Our target is the tRNA(adenine(34)) deaminase of Haloarcula, an enzyme that converts adenosine to inosine at the wobble position of tRNA.

Here is the target sequence: MPMSEFDEFDHETHIQRAFELARTAVDRGDRPFGSVLVRDNEVVMEASNRVLTESDVRRHPELQLAHRAMQEFDPDERAETVMYTSTEPCPMCAGGLRYAGLGRVVYSVGSDEMGEFSGHEESVRSGEILAGITDVAGPICHEEGLAIHEDFDW

The site combines helices and loops. It takes in the target's stretches from Val26 to Arg31, Val51 to His60 and Glu116 to His120, along with the tail ending in Asp153 and Trp154.

And here is our starting design, a 78-residue minibinder: HNYITKDEAEEVARDYLRDNGYDPDADVRLFYNEDDYRDMMVWFALVNFKRGWPKFTLKIVIDLDGNVLEALEVPAIY

It meets the site with four strands and their adjoining loops. Whenever we speak of a structure or an effect on binding, we mean something computed, not measured. We compare each mutant with the baseline, the best design up to that point.

## Mutant 1: D27R

With D27R, predicted affinity holds. The binder's Asp27 sits in a loop near the target's Asp153, negative beside negative, and arginine turns that pairing into a salt bridge. It looks attractive, but perhaps water screens these charges enough that their sign matters little. We keep the starting design.

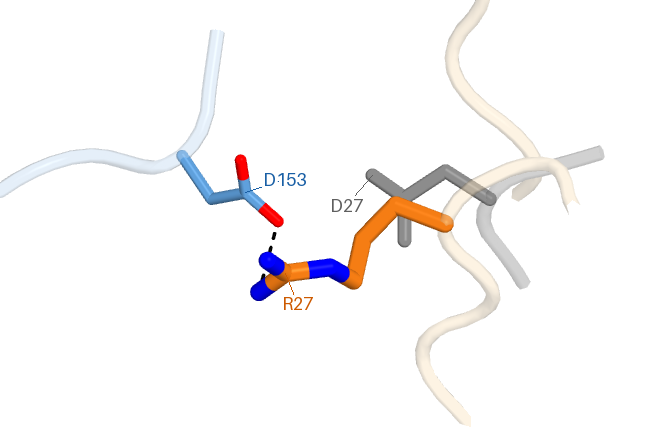
D27R beside the target's Asp153, with the old side chain in gray, the new one in orange and the target in blue. Here and below, any dashes link polar atoms that lie close in one sampled model; the text goes by what most predictions agree on, which may be fewer bonds.

## Mutant 2: V74F

The V74F mutant is predicted to bind the target better. On the binder's fourth strand, valine rests against the target's Leu52 and Ser55. Phenylalanine keeps those partners and reaches the target's Val51 and Val57, while its backbone hydrogen-bonds to Arg31. The ring plausibly fills a largely nonpolar patch that valine only partly covers. V74F enters the baseline.

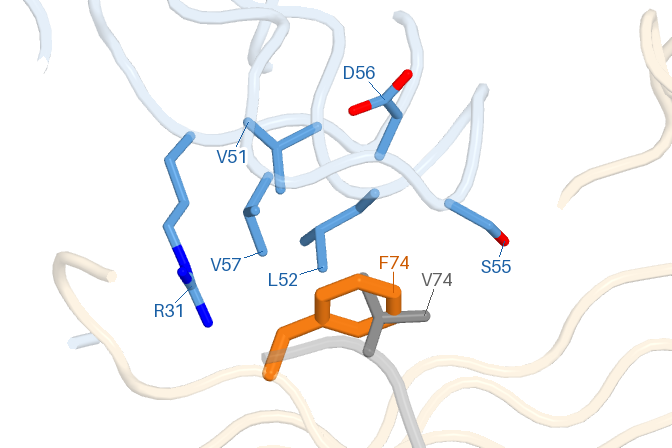
V74F among the target's Arg31, Val51, Leu52, Ser55 and Val57.

## Mutant 3: K55S

For modelled binding, K55S is neutral. Lys55, on the binder's third strand, lies against the target's Ser118 and hydrogen-bonds to the backbone there and at Phe117. Serine lets go of Phe117 but adds a bond to the Ser118 backbone, which may offset this and some losses elsewhere. Lysine stays.

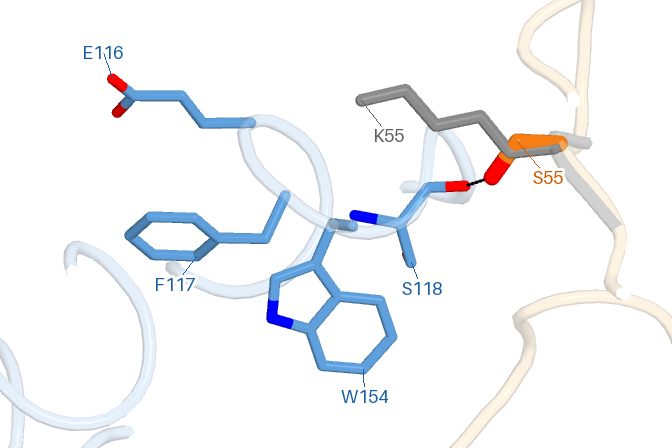
K55S with the target's Glu116, Phe117, Ser118 and Trp154.

## Mutant 4: F74Q

Put F74Q on the binder, and computed affinity falls far below the baseline. The swap trades the ring lying on the target's Val51, Leu52, Ser55 and Val57 for a flexible, polar amide. No reliable bound structure emerges, so we can only infer that the lost nonpolar contact is responsible. We keep phenylalanine.

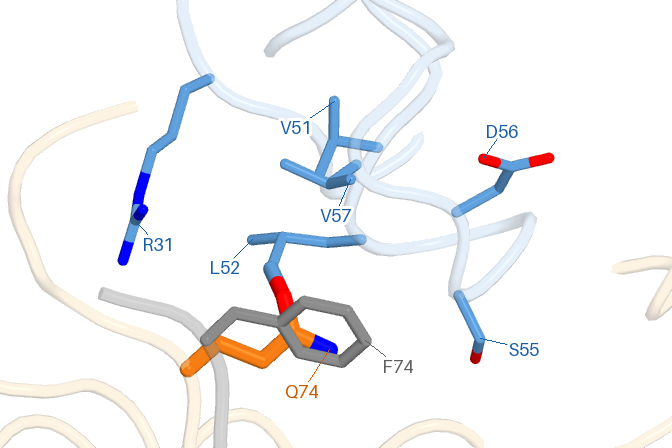
F74Q with the target's Arg31, Val51, Leu52, Ser55 and Val57.

## Mutant 5: P54L

As a result of P54L, predicted affinity increases. Pro54, on the binder's third strand, only grazes the target's Ser118, Gly119 and His120. Leucine settles against His120, which the binder's Trp53 gives up. That contact may help, or the strand may simply sit better without proline's constrained backbone. We carry P54L forward.

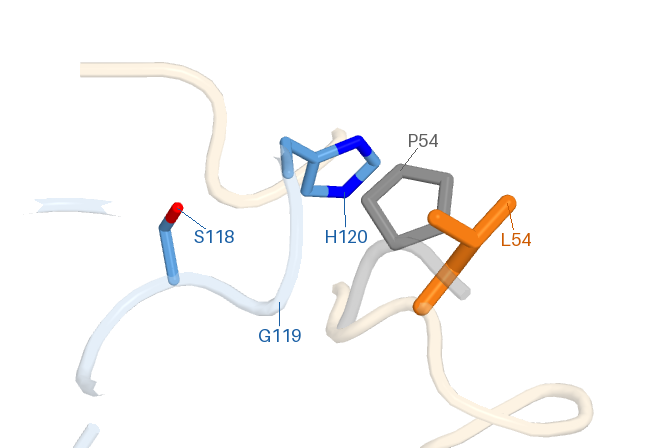
P54L next to the target's Ser118, Gly119 and His120.

## Mutant 6: A76E and Y78K

The mutant with A76E and Y78K is expected to bind worse. In the binder's terminal loop, Glu76 keeps alanine's contacts with the target's Ser118 and Trp154 and adds Arg31. Lys78 forms a salt bridge to the target's Glu62, but loses tyrosine's contacts with Ser111, Met114 and Glu122. Partly burying new charges may cost more than it returns, though we cannot separate the swaps. Neither is kept.

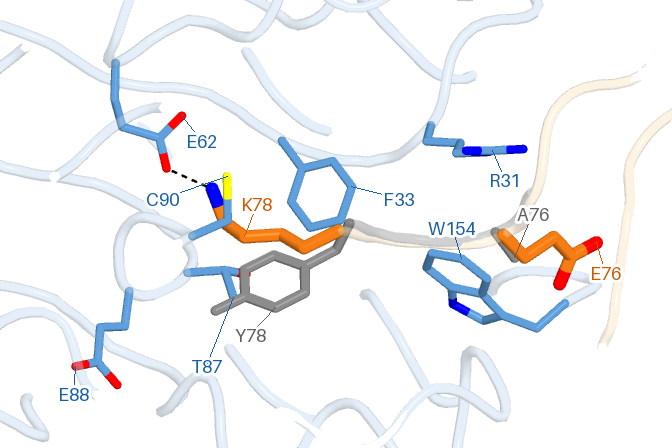
A76E and Y78K with target residues including Arg31, Phe33, Glu62 and Trp154.

## Mutant 7: D36P and F44L

For predicted binding, D36P with F44L is beneficial. The binder's loop residue Asp36 has no lasting contact, though in the starting design it lies near the target's like-charged Glu54. Proline removes the charge and leans on that glutamate. On the binder's second strand, Leu44 only brushes the target's Thr53, where phenylalanine made fuller contact, and elsewhere the binder's Asn33 gains a hydrogen bond to the target's Arg28 backbone. Either swap could be responsible, and both join the baseline.

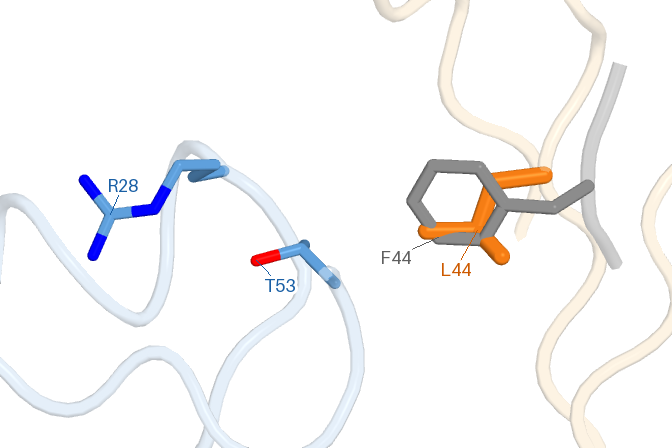
F44L beside the target's Arg28 and Thr53.

## Mutant 8: D27R

Put D27R on this newer binder, and computed affinity matches the baseline. Once more, arginine replaces a like-charge pairing with a salt bridge to the target's Asp153. Seeing this in two backgrounds suggests that the bridge is worth little here, and Asp27 remains.

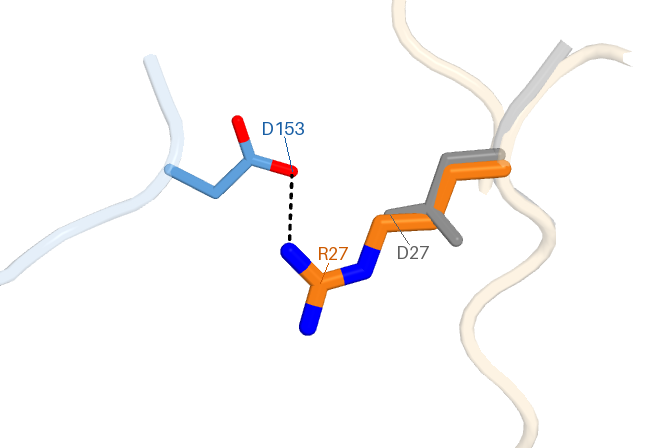
D27R and the target's Asp153.

## Mutant 9: L44S and A76L

As a result of L44S and A76L, predicted affinity drops sharply. The binder's Ser44 loses leucine's light touch on the target's Arg28 and Thr53. Its Leu76 keeps the target's Trp154 but exchanges Ser118 for Arg31, and its Asn33 loses the bond to the target's Arg28. Leucine may be too bulky for alanine's place, or serine may undermine the sheet; the pair cannot tell us which. We keep neither.

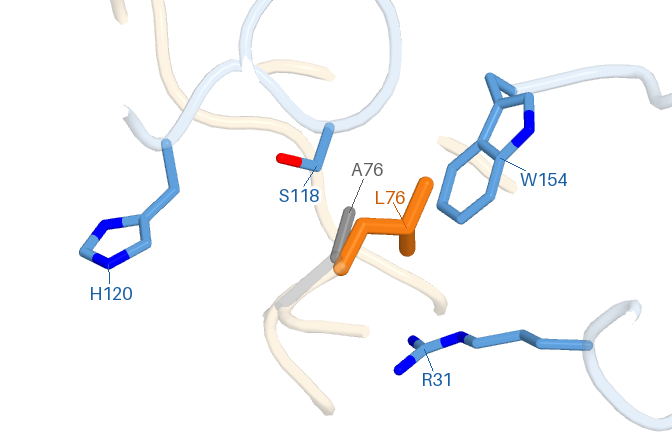
A76L among the target's Arg31, Ser118, His120 and Trp154.

## Mutant 10: D27L and I77H

The mutant with D27L and I77H is predicted to bind better. The binder's Leu27 removes a negative charge near the target's Asp153 while hardly contacting it. Its His77, in the terminal loop, lies against the target's His120, as isoleucine did. The neighbors rearrange: the binder's Ala76 gains a backbone hydrogen bond to the target's Arg31, and its Tyr78 leaves the target's Phe33 and Thr87 for Val57. These contacts single out no cause, and both swaps go forward.

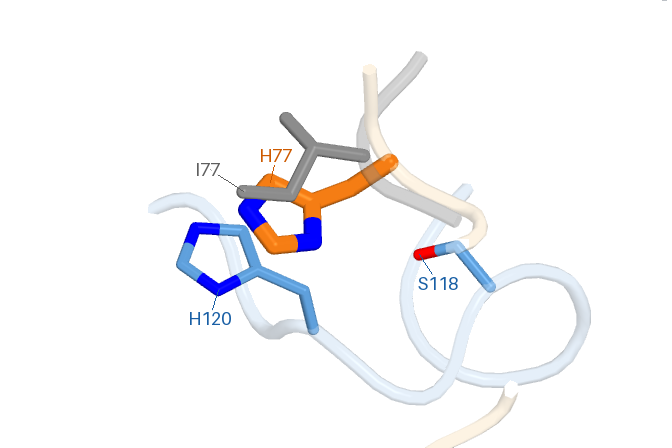
I77H with the target's Ser118 and His120.

## Mutant 11: Y37R and K55Y

For modelled binding, Y37R with K55Y is strongly detrimental. The binder's loop residue Tyr37 rests on the target's Glu54 and hydrogen-bonds to its backbone, whereas arginine just contacts the target's Ser55. The binder's Tyr55 spreads over the target's Phe117 to Gly119 but lacks lysine's bond to the Phe117 backbone. Serine lost that bond harmlessly in an earlier baseline, so we might suspect tyrosine's bulk or the loss of Tyr37. The baseline stands.

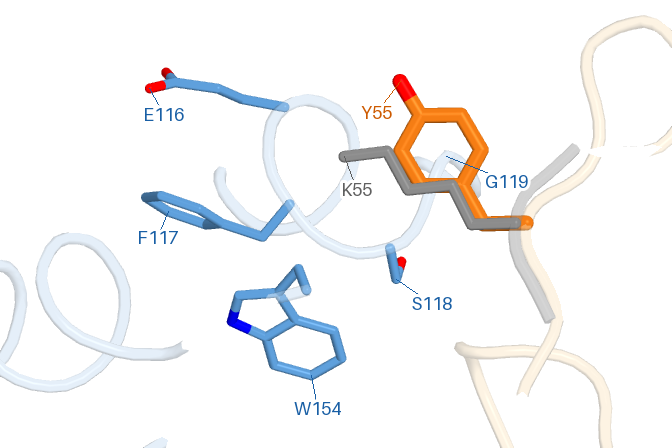
K55Y with target residues including Phe117, Ser118 and Gly119.

## Mutant 12: F74Y

Make the swap F74Y, and expected affinity lands far below the baseline. Tyrosine preserves phenylalanine's contacts with the target's Arg31, Leu52 and Ser55, and even adds a hydrogen bond to that serine. But the binder's Lys59 loses its bond to the target's Thr53 backbone, and its Ala76 loses the bond to Arg31. Accommodating the hydroxyl seems to disturb the surrounding network. Phenylalanine stays.

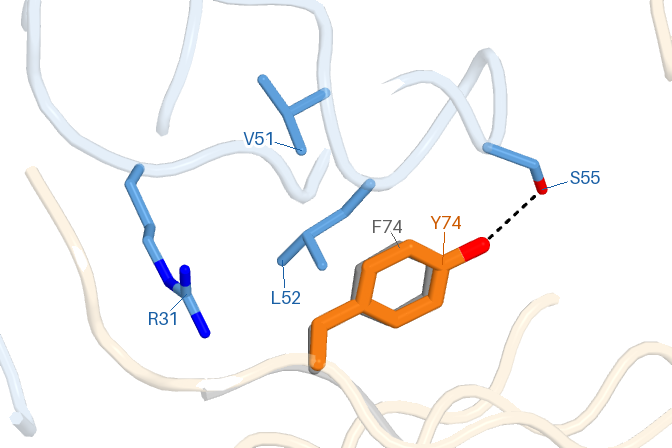
F74Y among the target's Arg31, Val51, Leu52 and Ser55.

## Mutant 13: W53G

With W53G, predicted affinity holds steady. The binder's Trp53 lies in a loop against the target's Gly119, and glycine makes no lasting contact. If so large a side chain can go unmissed, it probably contributes little to this baseline, which we leave as it is.

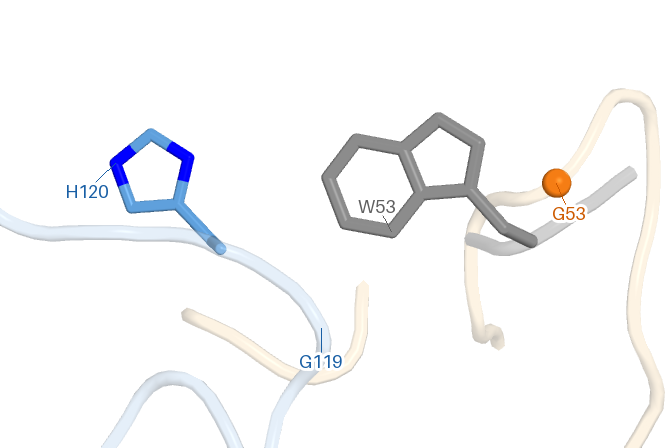
W53G beside the target's Gly119 and His120.

## Mutant 14: L54N

The L54N mutant is expected to bind about equally well. By now the binder's Leu54 only skims the target's Gly119, and asparagine finds no steady partner. This hints that the earlier gain from P54L owes more to removing proline than to leucine itself, although the background has changed. We retain leucine.

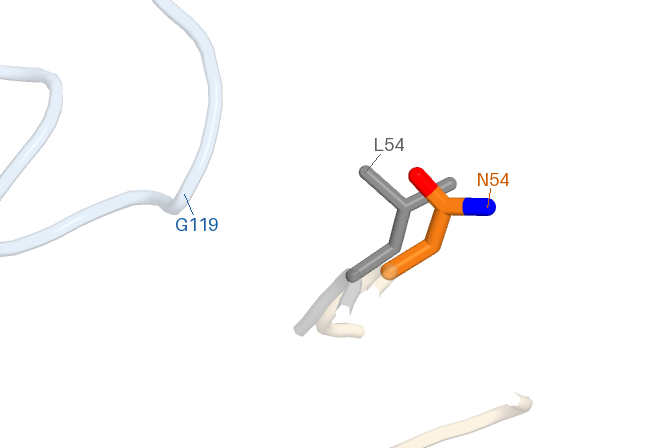
L54N near the target's Gly119.

## Mutant 15: L46Y and L72N

For computed binding, L46Y with L72N is detrimental. On the binder's second strand, Tyr46 keeps leucine's contact with the target's Gly29 and also reaches Leu52. On its fourth, Asn72 loses a faint contact with the target's Ser55. The contacts do not explain the decline; crowding by tyrosine or asparagine's poor fit to strands might. Neither swap is kept.

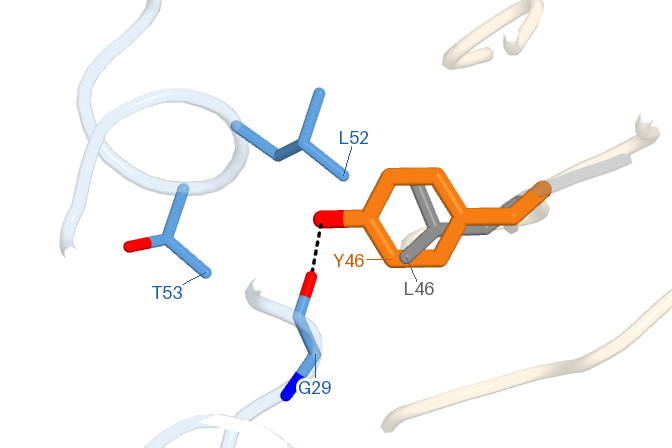
L46Y with the target's Gly29, Leu52 and Thr53.

## Mutant 16: T57D

Put T57D on the binder, and predicted affinity falls steeply from the baseline. Thr57, on its third strand, hydrogen-bonds to the target's Arg31 and touches Leu52. Aspartate makes a salt bridge to that arginine, but the backbones of the binder's Phe74 and Pro75 lose their bonds to it. The new charge may draw Arg31 out of position, while sitting uncomfortably against nonpolar Leu52. Threonine remains.

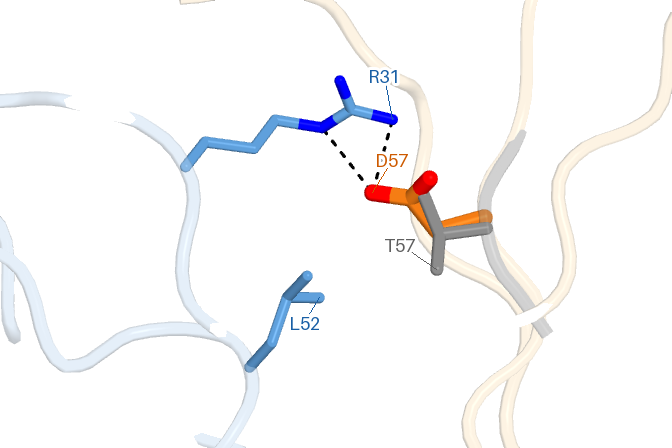
T57D with the target's Arg31 and Leu52.

## Mutant 17: K59L and F74L

As a result of K59L and F74L, modelled affinity decreases greatly. Lys59, on the binder's third strand, hydrogen-bonds to the target's Ser55 and the backbone of Leu52 and Thr53, which a leucine side chain cannot do. The other swap removes the binder's ring from the same patch. With no trustworthy structure for this mutant, and both swaps made together, we cannot divide the blame. We keep neither.

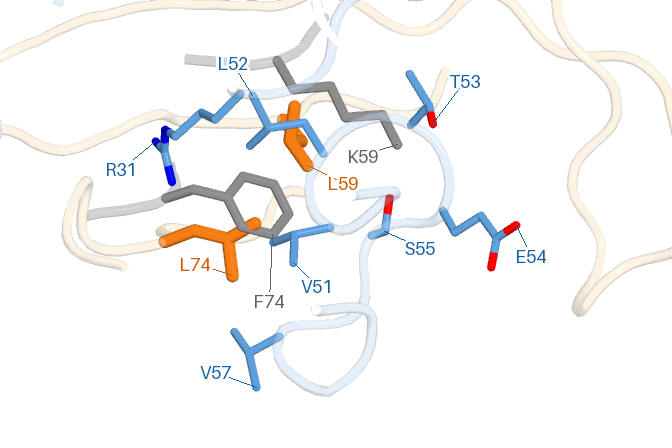
K59L and F74L with target residues including Arg31, Leu52, Thr53 and Ser55.

## What this target wants

The best design in the series carries D27L, D36P, F44L, P54L, V74F and I77H. It is predicted to bind far better than the start, with a confidently modelled interface.

Here is its sequence: HNYITKDEAEEVARDYLRDNGYDPDALVRLFYNEDPYRDMMVWLALVNFKRGWLKFTLKIVIDLDGNVLEALEFPAHY

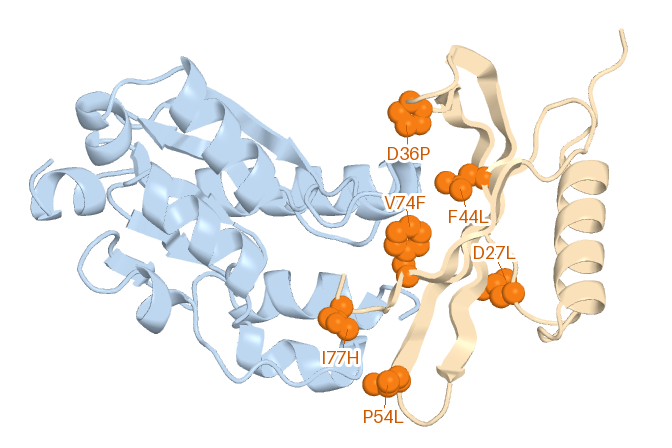
The whole final complex, with the target in pale blue, the binder in pale orange and side chains that differ from the start as orange spheres.

Above all, the predictions favor phenylalanine at binder position 74, against the target's Leu52 and Ser55. Valine does less well, and glutamine and tyrosine far less. They also favor a small, uncharged threonine at binder position 57, sharing the target's Arg31 with the binder's backbone from Phe74 to Ala76.

Paired swaps give less certain guidance. They support the binder's Lys59 and Tyr37 as hydrogen-bond donors to the target's backbone from Leu52 to Glu54, along with a small Ala76, an aromatic Tyr78 and leucines at binder positions 46 and 72. The binder's Pro36 with Leu44, and Leu27 with His77, are favored as pairs, each removing an aspartate near an acidic target residue.

There is room to vary: the binder tolerates glycine at 53, asparagine at 54 and serine at 55. What the predictions discourage is proline at 54, a polar group at 74, a negative charge at 57 and, more tentatively, bulk or charge at 76. And on this surface, a new salt bridge or hydrogen bond should always be weighed against the bonds it displaces.